The binder, a nanobody, covers a mostly helical surface of a DUF4326 domain-containing protein. This surface combines a hydrophobic patch, a polar and charged stretch beside it, and exposed backbone at the end of the target chain. All structures and binding outcomes described here are computed, not measured.

Target sequence: MKIMSLGDDTNALLGVSARPIIIVNKHHGKSGEYIGRGSPLGNPFVIGKHGTREQVIAKYKVWLQEQIDKGNPVVLDELNRLGNKAIDEKGLALQCFCYPKPCHGEVIKEKLVKAMYNYFVENLKG

Starting binder sequence: QVQLVETGGGLVQPGGSLRLSCTASGYEFRLLNMNWVRQAPGKGLEWLSGIKANGAKIYYVDSVKGRFTISRDNAKNTLYLQMNSLQPDDTAVYFCARENFFFSPYRSLGYWGQGTQVTVSS

Modelled complex:
């Protein structure tokens, strides 16, 4: 593909878009990187106990950002692993039990997409 | 599968020059920063130089500034190190290394080549 005099932001966007991150349901027989309970990025909040589905996802979003901000190595190592997998394998499947219903996987996807974009922009900044 | 293959090492006299090449495959080379590191006999790894994905910013350790020039050709998936004015203490195995994706502030060099031996001896 020939990229005409596009800026570094556009090249970073093309890099990210070539690496789709999808959420798959383990019960549908789809393989992927497990993100459910027991994994490093598992949702510590439980629907019913900690709120509705939407409230639990919102709590997870705050919790994940707090883990990133404080430098939790278990969380950061797993996010780094997943990001490099998406880059190297030109995509990534995040495996949960909830899809197509919303779950914490959407939060993980958002964080990875934004982080890859920022990383590529920085690598291409000249 | 990510692979990095270094070539161009050899035996050279003090004051001589060598050009190292590192050919990359298995990933989109143009998107990731690259580095040269070396390991002298019985010593730890020493970072020498880095270059951003688009080649726009280049970094050197002080001991090689003015003697070594890093460059990359993204169309050929190849990283280079031109080494001039070589001295006996430049004797080492030289590795190219890819900078992995990371969340700040953590950085890592995740993939390495097999290395190429450079020997500077009279």
């Amino acid at each position: 593909m020939k990229i005409m005099s596009l800026g570094d932001d556009t090249n970073a966007l093309l890099g990210v878009s070539a690496r789709p991150i999808i959420i798959v349901n383990k019960h549908h027989g789809k393989s992927g990187e497990y993100i459910g309970r027991g994994s490093p990025l598992g949702n510590p909040f439980v629907i019913g106990k900690h709120g509705t589905r939407e409230q639990v996802i919102a709590k997870y979003k705050v919790w994940l950002q707090e883990q990133i901000d404080k430098g939790n190595p278990v969380v950061l190592d797993e996010l780094n692993r997943l990001g490099n997998k998406a880059i190297d394998e030109k995509g990534l499947a995040l495996q949960c039990f909830c899809y197509p219903k919303p779950c914490h996987g959407e939060v993980i996807k958002e964080k990875l997409v934004k982080a890859m974009y920022n990383y590529f922009v920085e690598n291409l900044k000249g | 599968q990510v692979q990095l293959v270094e070539t161009g090492g050899g035996l050279v006299q003090p004051g001589g020059s060598l050009r190292l090449s590192c050919t990359a495959s298995g990933y989109e080379f143009r998107l990731l920063n690259m580095n040269w590191v070396r390991q002298a006999p019985g010593k730890g790894l020493e970072w020498l130089s880095g270059i951003k994905a688009n080649g726009a910013k280049i970094y050197y350790v002080d001991s090689v500034k003015g003697r070594f020039t890093i460059s990359r050709d993204n169309a050929k998936n190849t990283l280079y190190l031109q080494m001039n004015s070589l001295q006996p203490d430049d004797t080492a195995v030289y590795f190219c290394a890819r900078e992995n994706f990371f969340f700040s502030p953590y950085r890592s060099l995740g993939y390495w080549g097999q290395g190429t031996q450079v020997t500077v001896s009279s």

Numbering runs sequentially along each chain, without an antibody scheme. At the start, the binder's CDR1 loop touches target R19, Y119, F120 and N123, and CDR2 follows the chain end from E122 to G126. CDR3 lays F101, F102 and F103 against the helices and pairs R98 with target D88. Each candidate is made from, and compared with, the best design so far, called the reference.

## Candidate 1

The binder bearing L32R and A56G is predicted to bind better than the starting design and becomes the reference. Binder L32 only rests against target Y119. Arginine keeps that contact, reaches I87, hydrogen-bonds to N84 and Y119, and forms a salt bridge with D88. Binder G56 merely grazes target G126. Elsewhere, binder E28 gains a salt bridge to target K90, while binder E99 and Y111 give up hydrogen bonds. A long cation beside an aspartate plausibly explains the gain, although neither mutation is tested alone.

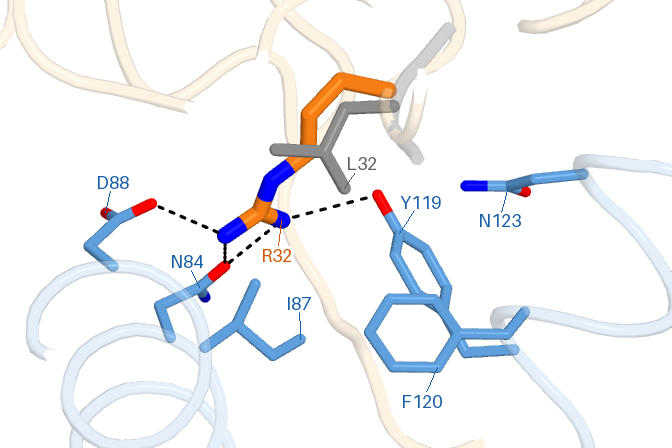
L32R with the old side chain in gray, the new one in orange, and target residues including N84, D88 and Y119 in blue. Only one of the repeated predictions is pictured each time, with dashes for its possible hydrogen bonds; the text follows the consensus of the predictions, so the two can differ.

## Candidate 2

After R32I and E99R, predicted binding is greatly reduced, and no reliable pose emerges. Isoleucine cannot reproduce the polar bonds of binder R32 to target N84, D88 and Y119. Binder E99 meets Y119 through its backbone, so the effect of reversing its charge is less clear.

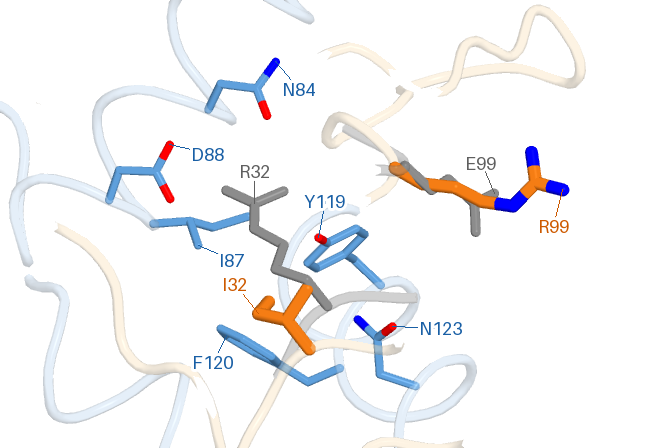
R32I and E99R near target N84, D88 and Y119.

## Candidate 3

The N33D and N54S mutations sharply reduce predicted affinity and leave the binder's placement uncertain. In the reference, binder N33 hydrogen-bonds to target N123, and binder N54 to the backbone of target L124. Aspartate lacks the amide's donor group and serine is shorter, so both bonds may suffer.

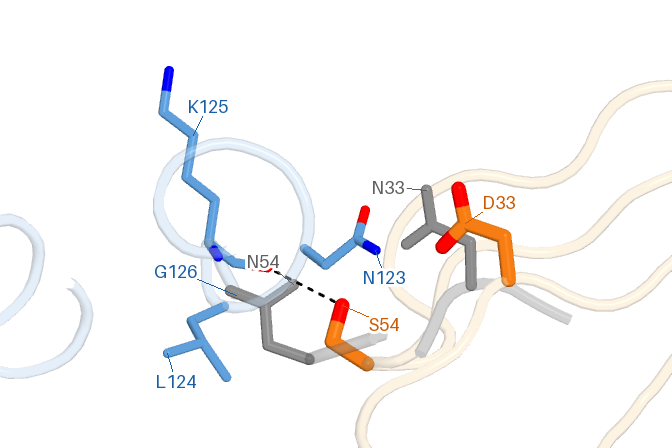
N54S and N33D beside target N123 through G126.

## Candidate 4

The binder bearing N33P, N54D, F101P and Y106R is expected to bind far worse than the reference. No dependable complex is obtained. The prolines remove the binder's N33 amide from target N123 and its F101 ring from around target I87, A115 and Y119, and they may also distort both loops.

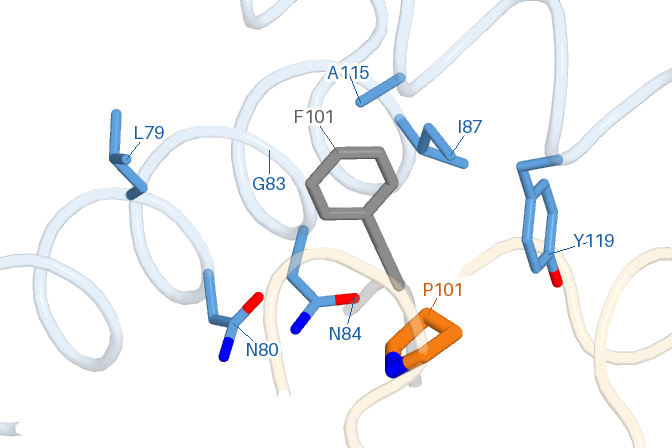
F101P among target N80, N84, I87, A115 and Y119.

## Candidate 5

Modelled binding falls after R32Y, G56A, I58T and R107I. Binder Y32 still touches target I87 and hydrogen-bonds to D88, but the salt bridge and the bonds to N84 and Y119 disappear. The other new residues make no lasting contact, which suggests that the neutral ring is an incomplete substitute for arginine.

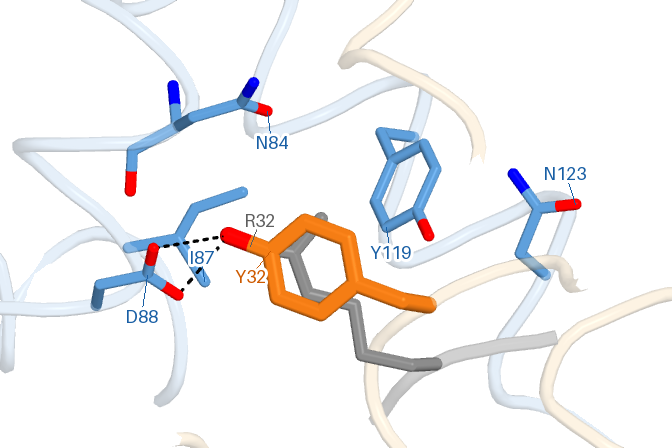
R32Y facing target N84, I87, D88 and Y119.

## Candidate 6

Together, N33Y and K52D greatly reduce computed affinity, and the pose is unresolved. Binder K52 forms a salt bridge with target E122 in the reference, so aspartate would bring like charges together. Tyrosine may also be too bulky for the place binder N33 occupies against target N123.

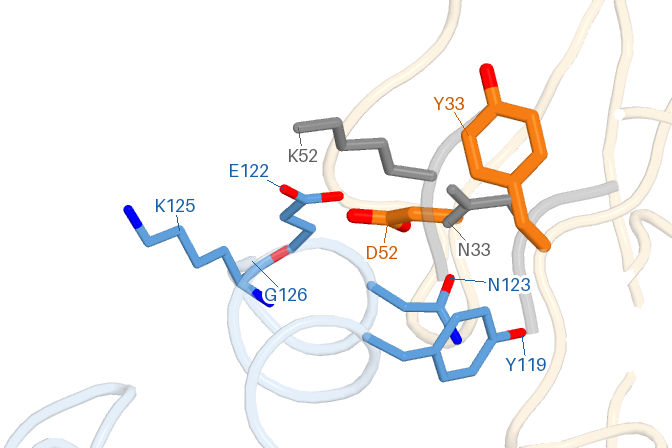
K52D and N33Y near target Y119, E122 and N123.

## Candidate 7

With E28D and R32Y, the binder is predicted to hold the target far less well than the reference does. Binder E28 forms salt bridges with target R19 and K90, whereas the shorter aspartate holds neither. Binder Y32 again trades the salt bridge to target D88 for a hydrogen bond. Losing both sets of charge pairs may explain why the drop exceeds that of candidate 5.

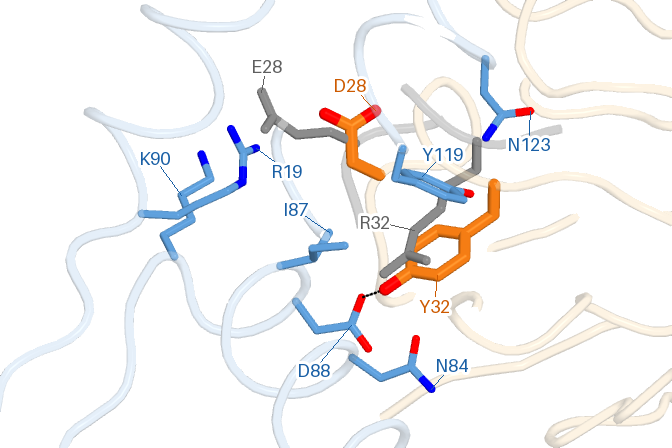
R32Y and E28D with target R19, D88 and K90.

## Candidate 8

Expected binding drops steeply after E28A and R32K, with no trustworthy pose. Alanine removes the binder carboxylate that pairs with target R19 and K90. Lysine retains the charge of binder R32 but lacks its broad hydrogen-bonding head. Either change could contribute.

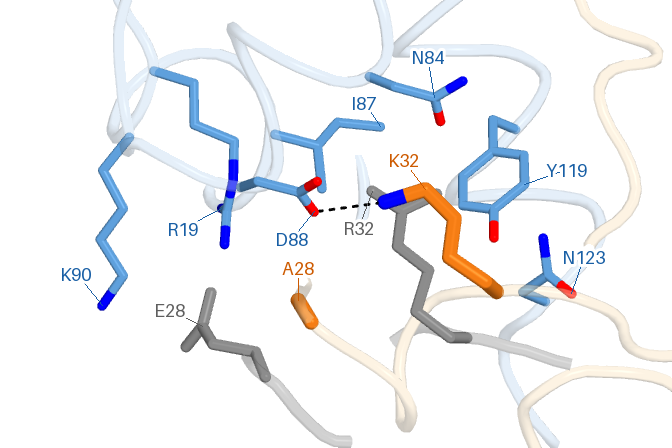
R32K and E28A with target R19, N84, D88 and K90.

## Candidate 9

The combination of L31F, N33L, F101S and Y106F strongly reduces predicted affinity, and the binder cannot be placed with confidence. Serine gives up the ring that binder F101 sets against the helices, leucine cannot supply the side-chain hydrogen bond to target N123, and binder F31 adds bulk near target F120. Their separate effects are unknown.

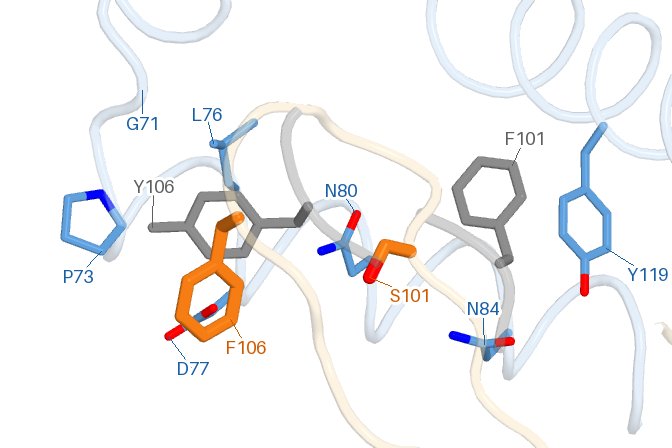
F101S and Y106F laid onto the reference pose, near target L76, N80, N84 and Y119.

## Candidate 10

The binder bearing E99F and N100F is modelled as binding far worse than the reference and has no settled pose. Binder E99 contacts target Y119 through its backbone, and binder N100 lies against target N84. Further large rings may crowd this part of CDR3.

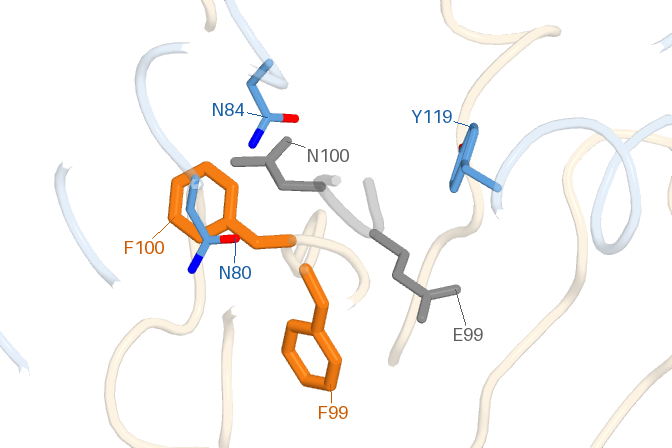
N100F and E99F beside target N80, N84 and Y119.

## Candidate 11

After K52N, A53G, N100D and Y106R, predicted binding improves, and all four mutations enter the reference. Binder N52 gives up lysine's bonds to target E122, instead touching N123 and hydrogen-bonding to the K125 backbone. Binder G53 keeps its backbone bond to target N123, and binder N54 gains bonds to the backbone of N123 and K125. Binder D100 still lies against target N84, while R106 has no steady partner. A closer fit of CDR2 along the chain end is a plausible cause, though no mutation is isolated.

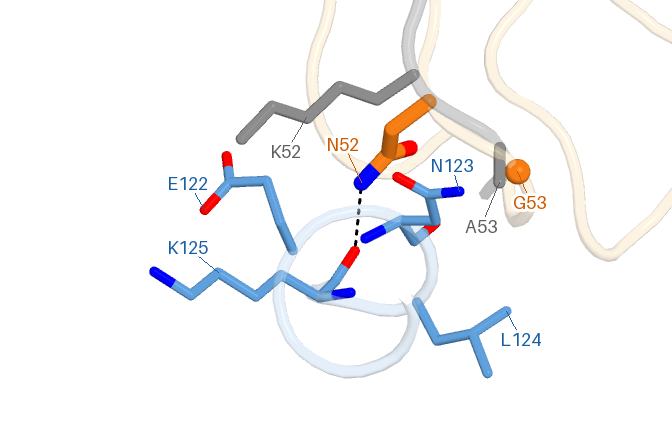
K52N and A53G along target E122 through K125.

## Candidate 12

The E28D and S108Y mutations greatly reduce expected affinity. Binder D28 keeps the salt bridge to target R19 but loses K90, and binder N33 no longer packs against target N123. Binder position 108 has no stable contact before or after, so aspartate's shorter reach is the more visible, though unproven, explanation.

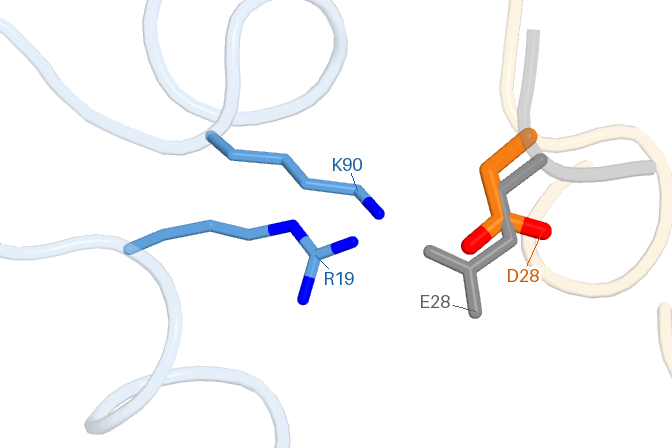
E28D with target R19 and K90.

## Candidate 13

The binder bearing E99G and F101G is predicted to bind better than the reference and replaces it. Binder G99 retains the backbone bond to target Y119, while G101 only brushes N80 and Y119. The vacated surface stays largely covered, because binder F102 now lies against target N80, G83, N84, I87, A115 and Y119. Binder N33 also shifts, bonding to target Y119 and, through its backbone, N123. The glycines may give CDR3 the freedom to seat the neighboring ring more favorably.

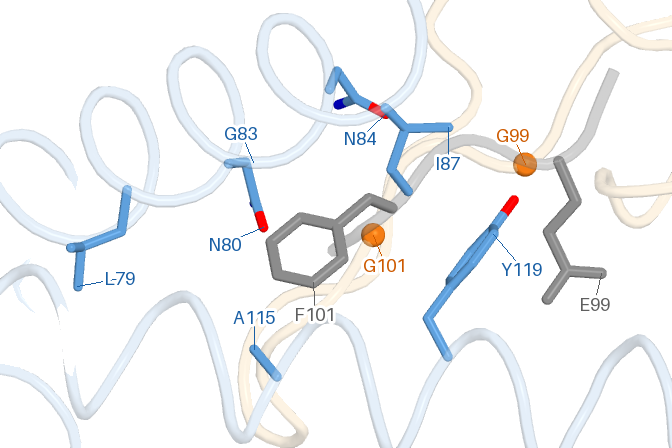
F101G and E99G among target N80, N84, I87, A115 and Y119.

## Candidate 14

Computed binding is essentially unchanged after E28D and R106E, so the reference stands. Binder D28 loses the salt bridge to target R19, binder R30 gains contact with target L124, and position 106 remains without a steady partner. Unlike in candidates 7 and 12, there is no bridge to target K90 to lose here, which may make the shortening less costly.

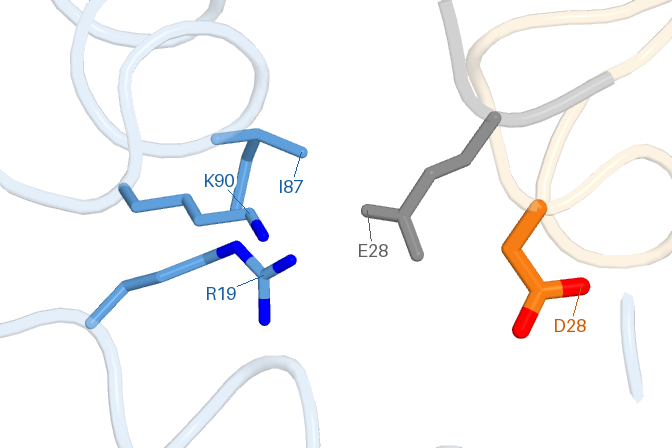
E28D near target R19, I87 and K90.

## Candidate 15

The G53A and R106Y mutations reduce modelled affinity. Both add packing, binder A53 against target N123 and binder Y106 against target L76, but binder L31 loses its hold on target F120 and L124. The new contacts may come at the expense of a better hydrophobic fit in CDR1.

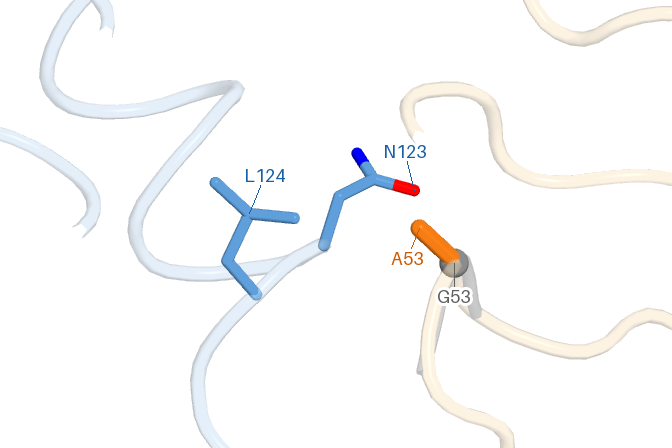
G53A beside target N123 and L124.

## Candidate 16

Carrying N33S and G53Q, the binder is expected to bind much more weakly than the reference. Both positions lose their backbone hydrogen bonds to target N123, as does binder N54, although the glutamine still touches that residue. A large side chain at binder position 53 may keep the backbones apart.

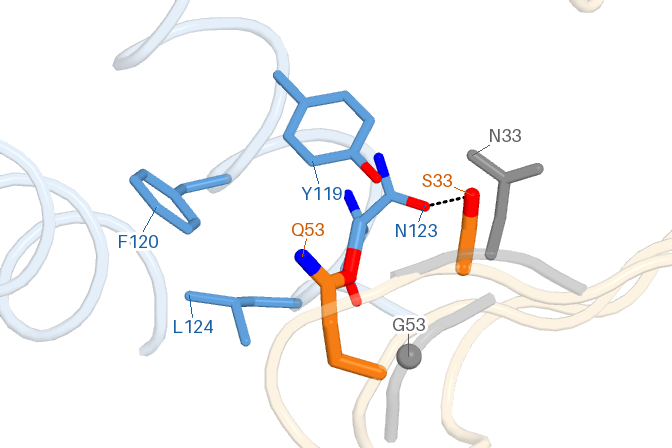
G53Q and N33S near target Y119, N123 and L124.

## Candidate 17

Predicted binding is sharply reduced after Y27W, R32P, R98H and P105N, and no credible pose remains. Binder R32 and R98 both form salt bridges with target D88, which proline and a mostly neutral histidine are unlikely to replace. Binder Y27 and P105 make only glancing contact in the reference.

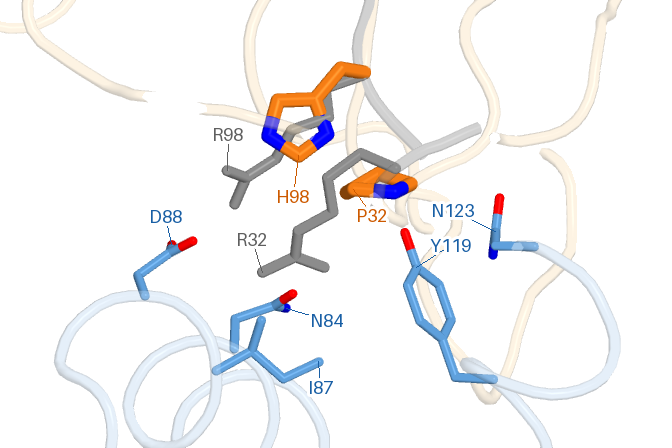
R32P and R98H laid onto the reference pose, near target N84, D88 and Y119.

## Candidate 18

The F102H and F103D mutations greatly reduce computed affinity and leave the complex undefined. In the reference, binder F102 covers the surface around target I87 and Y119, and binder F103 meets target I68, L79 and A115. Polar replacements probably suit these sites poorly, especially a carboxylate, which is costly to bury.

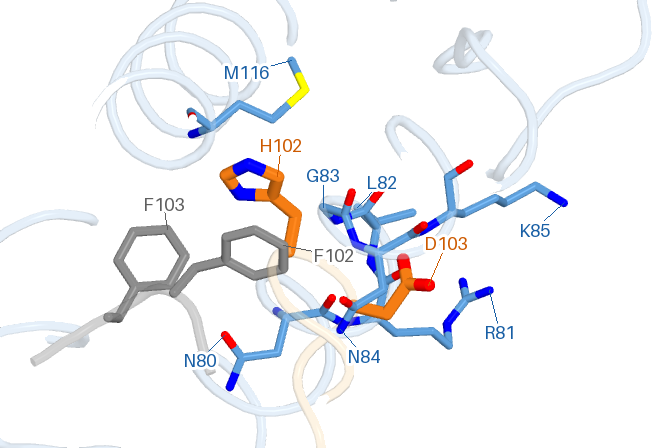
F102H and F103D near target N80, G83, N84 and M116.

## The resulting design

Candidate 13 is the best design overall and is predicted to bind far better than the start, with a confidently modelled interface. It carries L32R, K52N, A53G, A56G, E99G, N100D, F101G and Y106R.

Final binder sequence: QVQLVETGGGLVQPGGSLRLSCTASGYEFRLRNMNWVRQAPGKGLEWLSGINGNGGKIYYVDSVKGRFTISRDNAKNTLYLQMNSLQPDDTAVYFCARGDGFFSPRRSLGYWGQGTQVTVSS

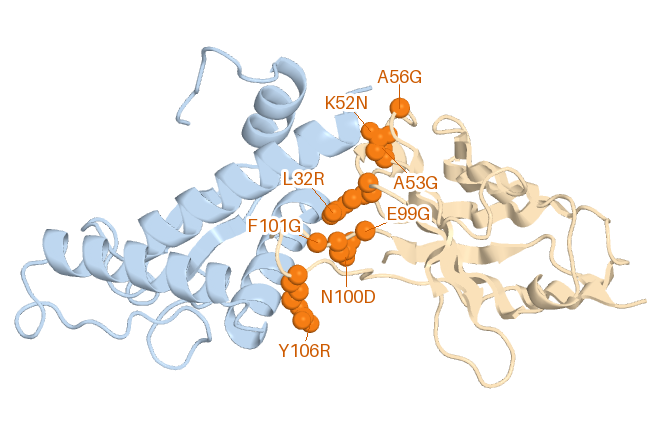
The final complex, with the target in pale blue, the binder in pale orange, and side chains that differ from the start as orange spheres.

## What the predictions favor

Every candidate combines mutations, so preferences at single positions are inferences. On the helices, the predictions favor hydrophobic rings at binder positions 102 and 103, with glycines at 99 and 101. A ring at 101 appears dispensable when its neighbor can take over the site. Around target D88, they favor arginine at binder positions 32 and 98, with R32 also bonding to target N84 and Y119. Glutamate at binder position 28 seems most useful when it reaches both target R19 and K90.

Along the target's chain end, the favored binder offers compact residues that permit backbone hydrogen bonding: asparagines at 33, 52 and 54 and glycine at 53, with L31 against target F120 and L124. The predictions disfavor combinations that put proline at contact positions, add bulk at 53, 99 or 100, make 102 and 103 polar, replace N33, or remove the positive charge facing target D88.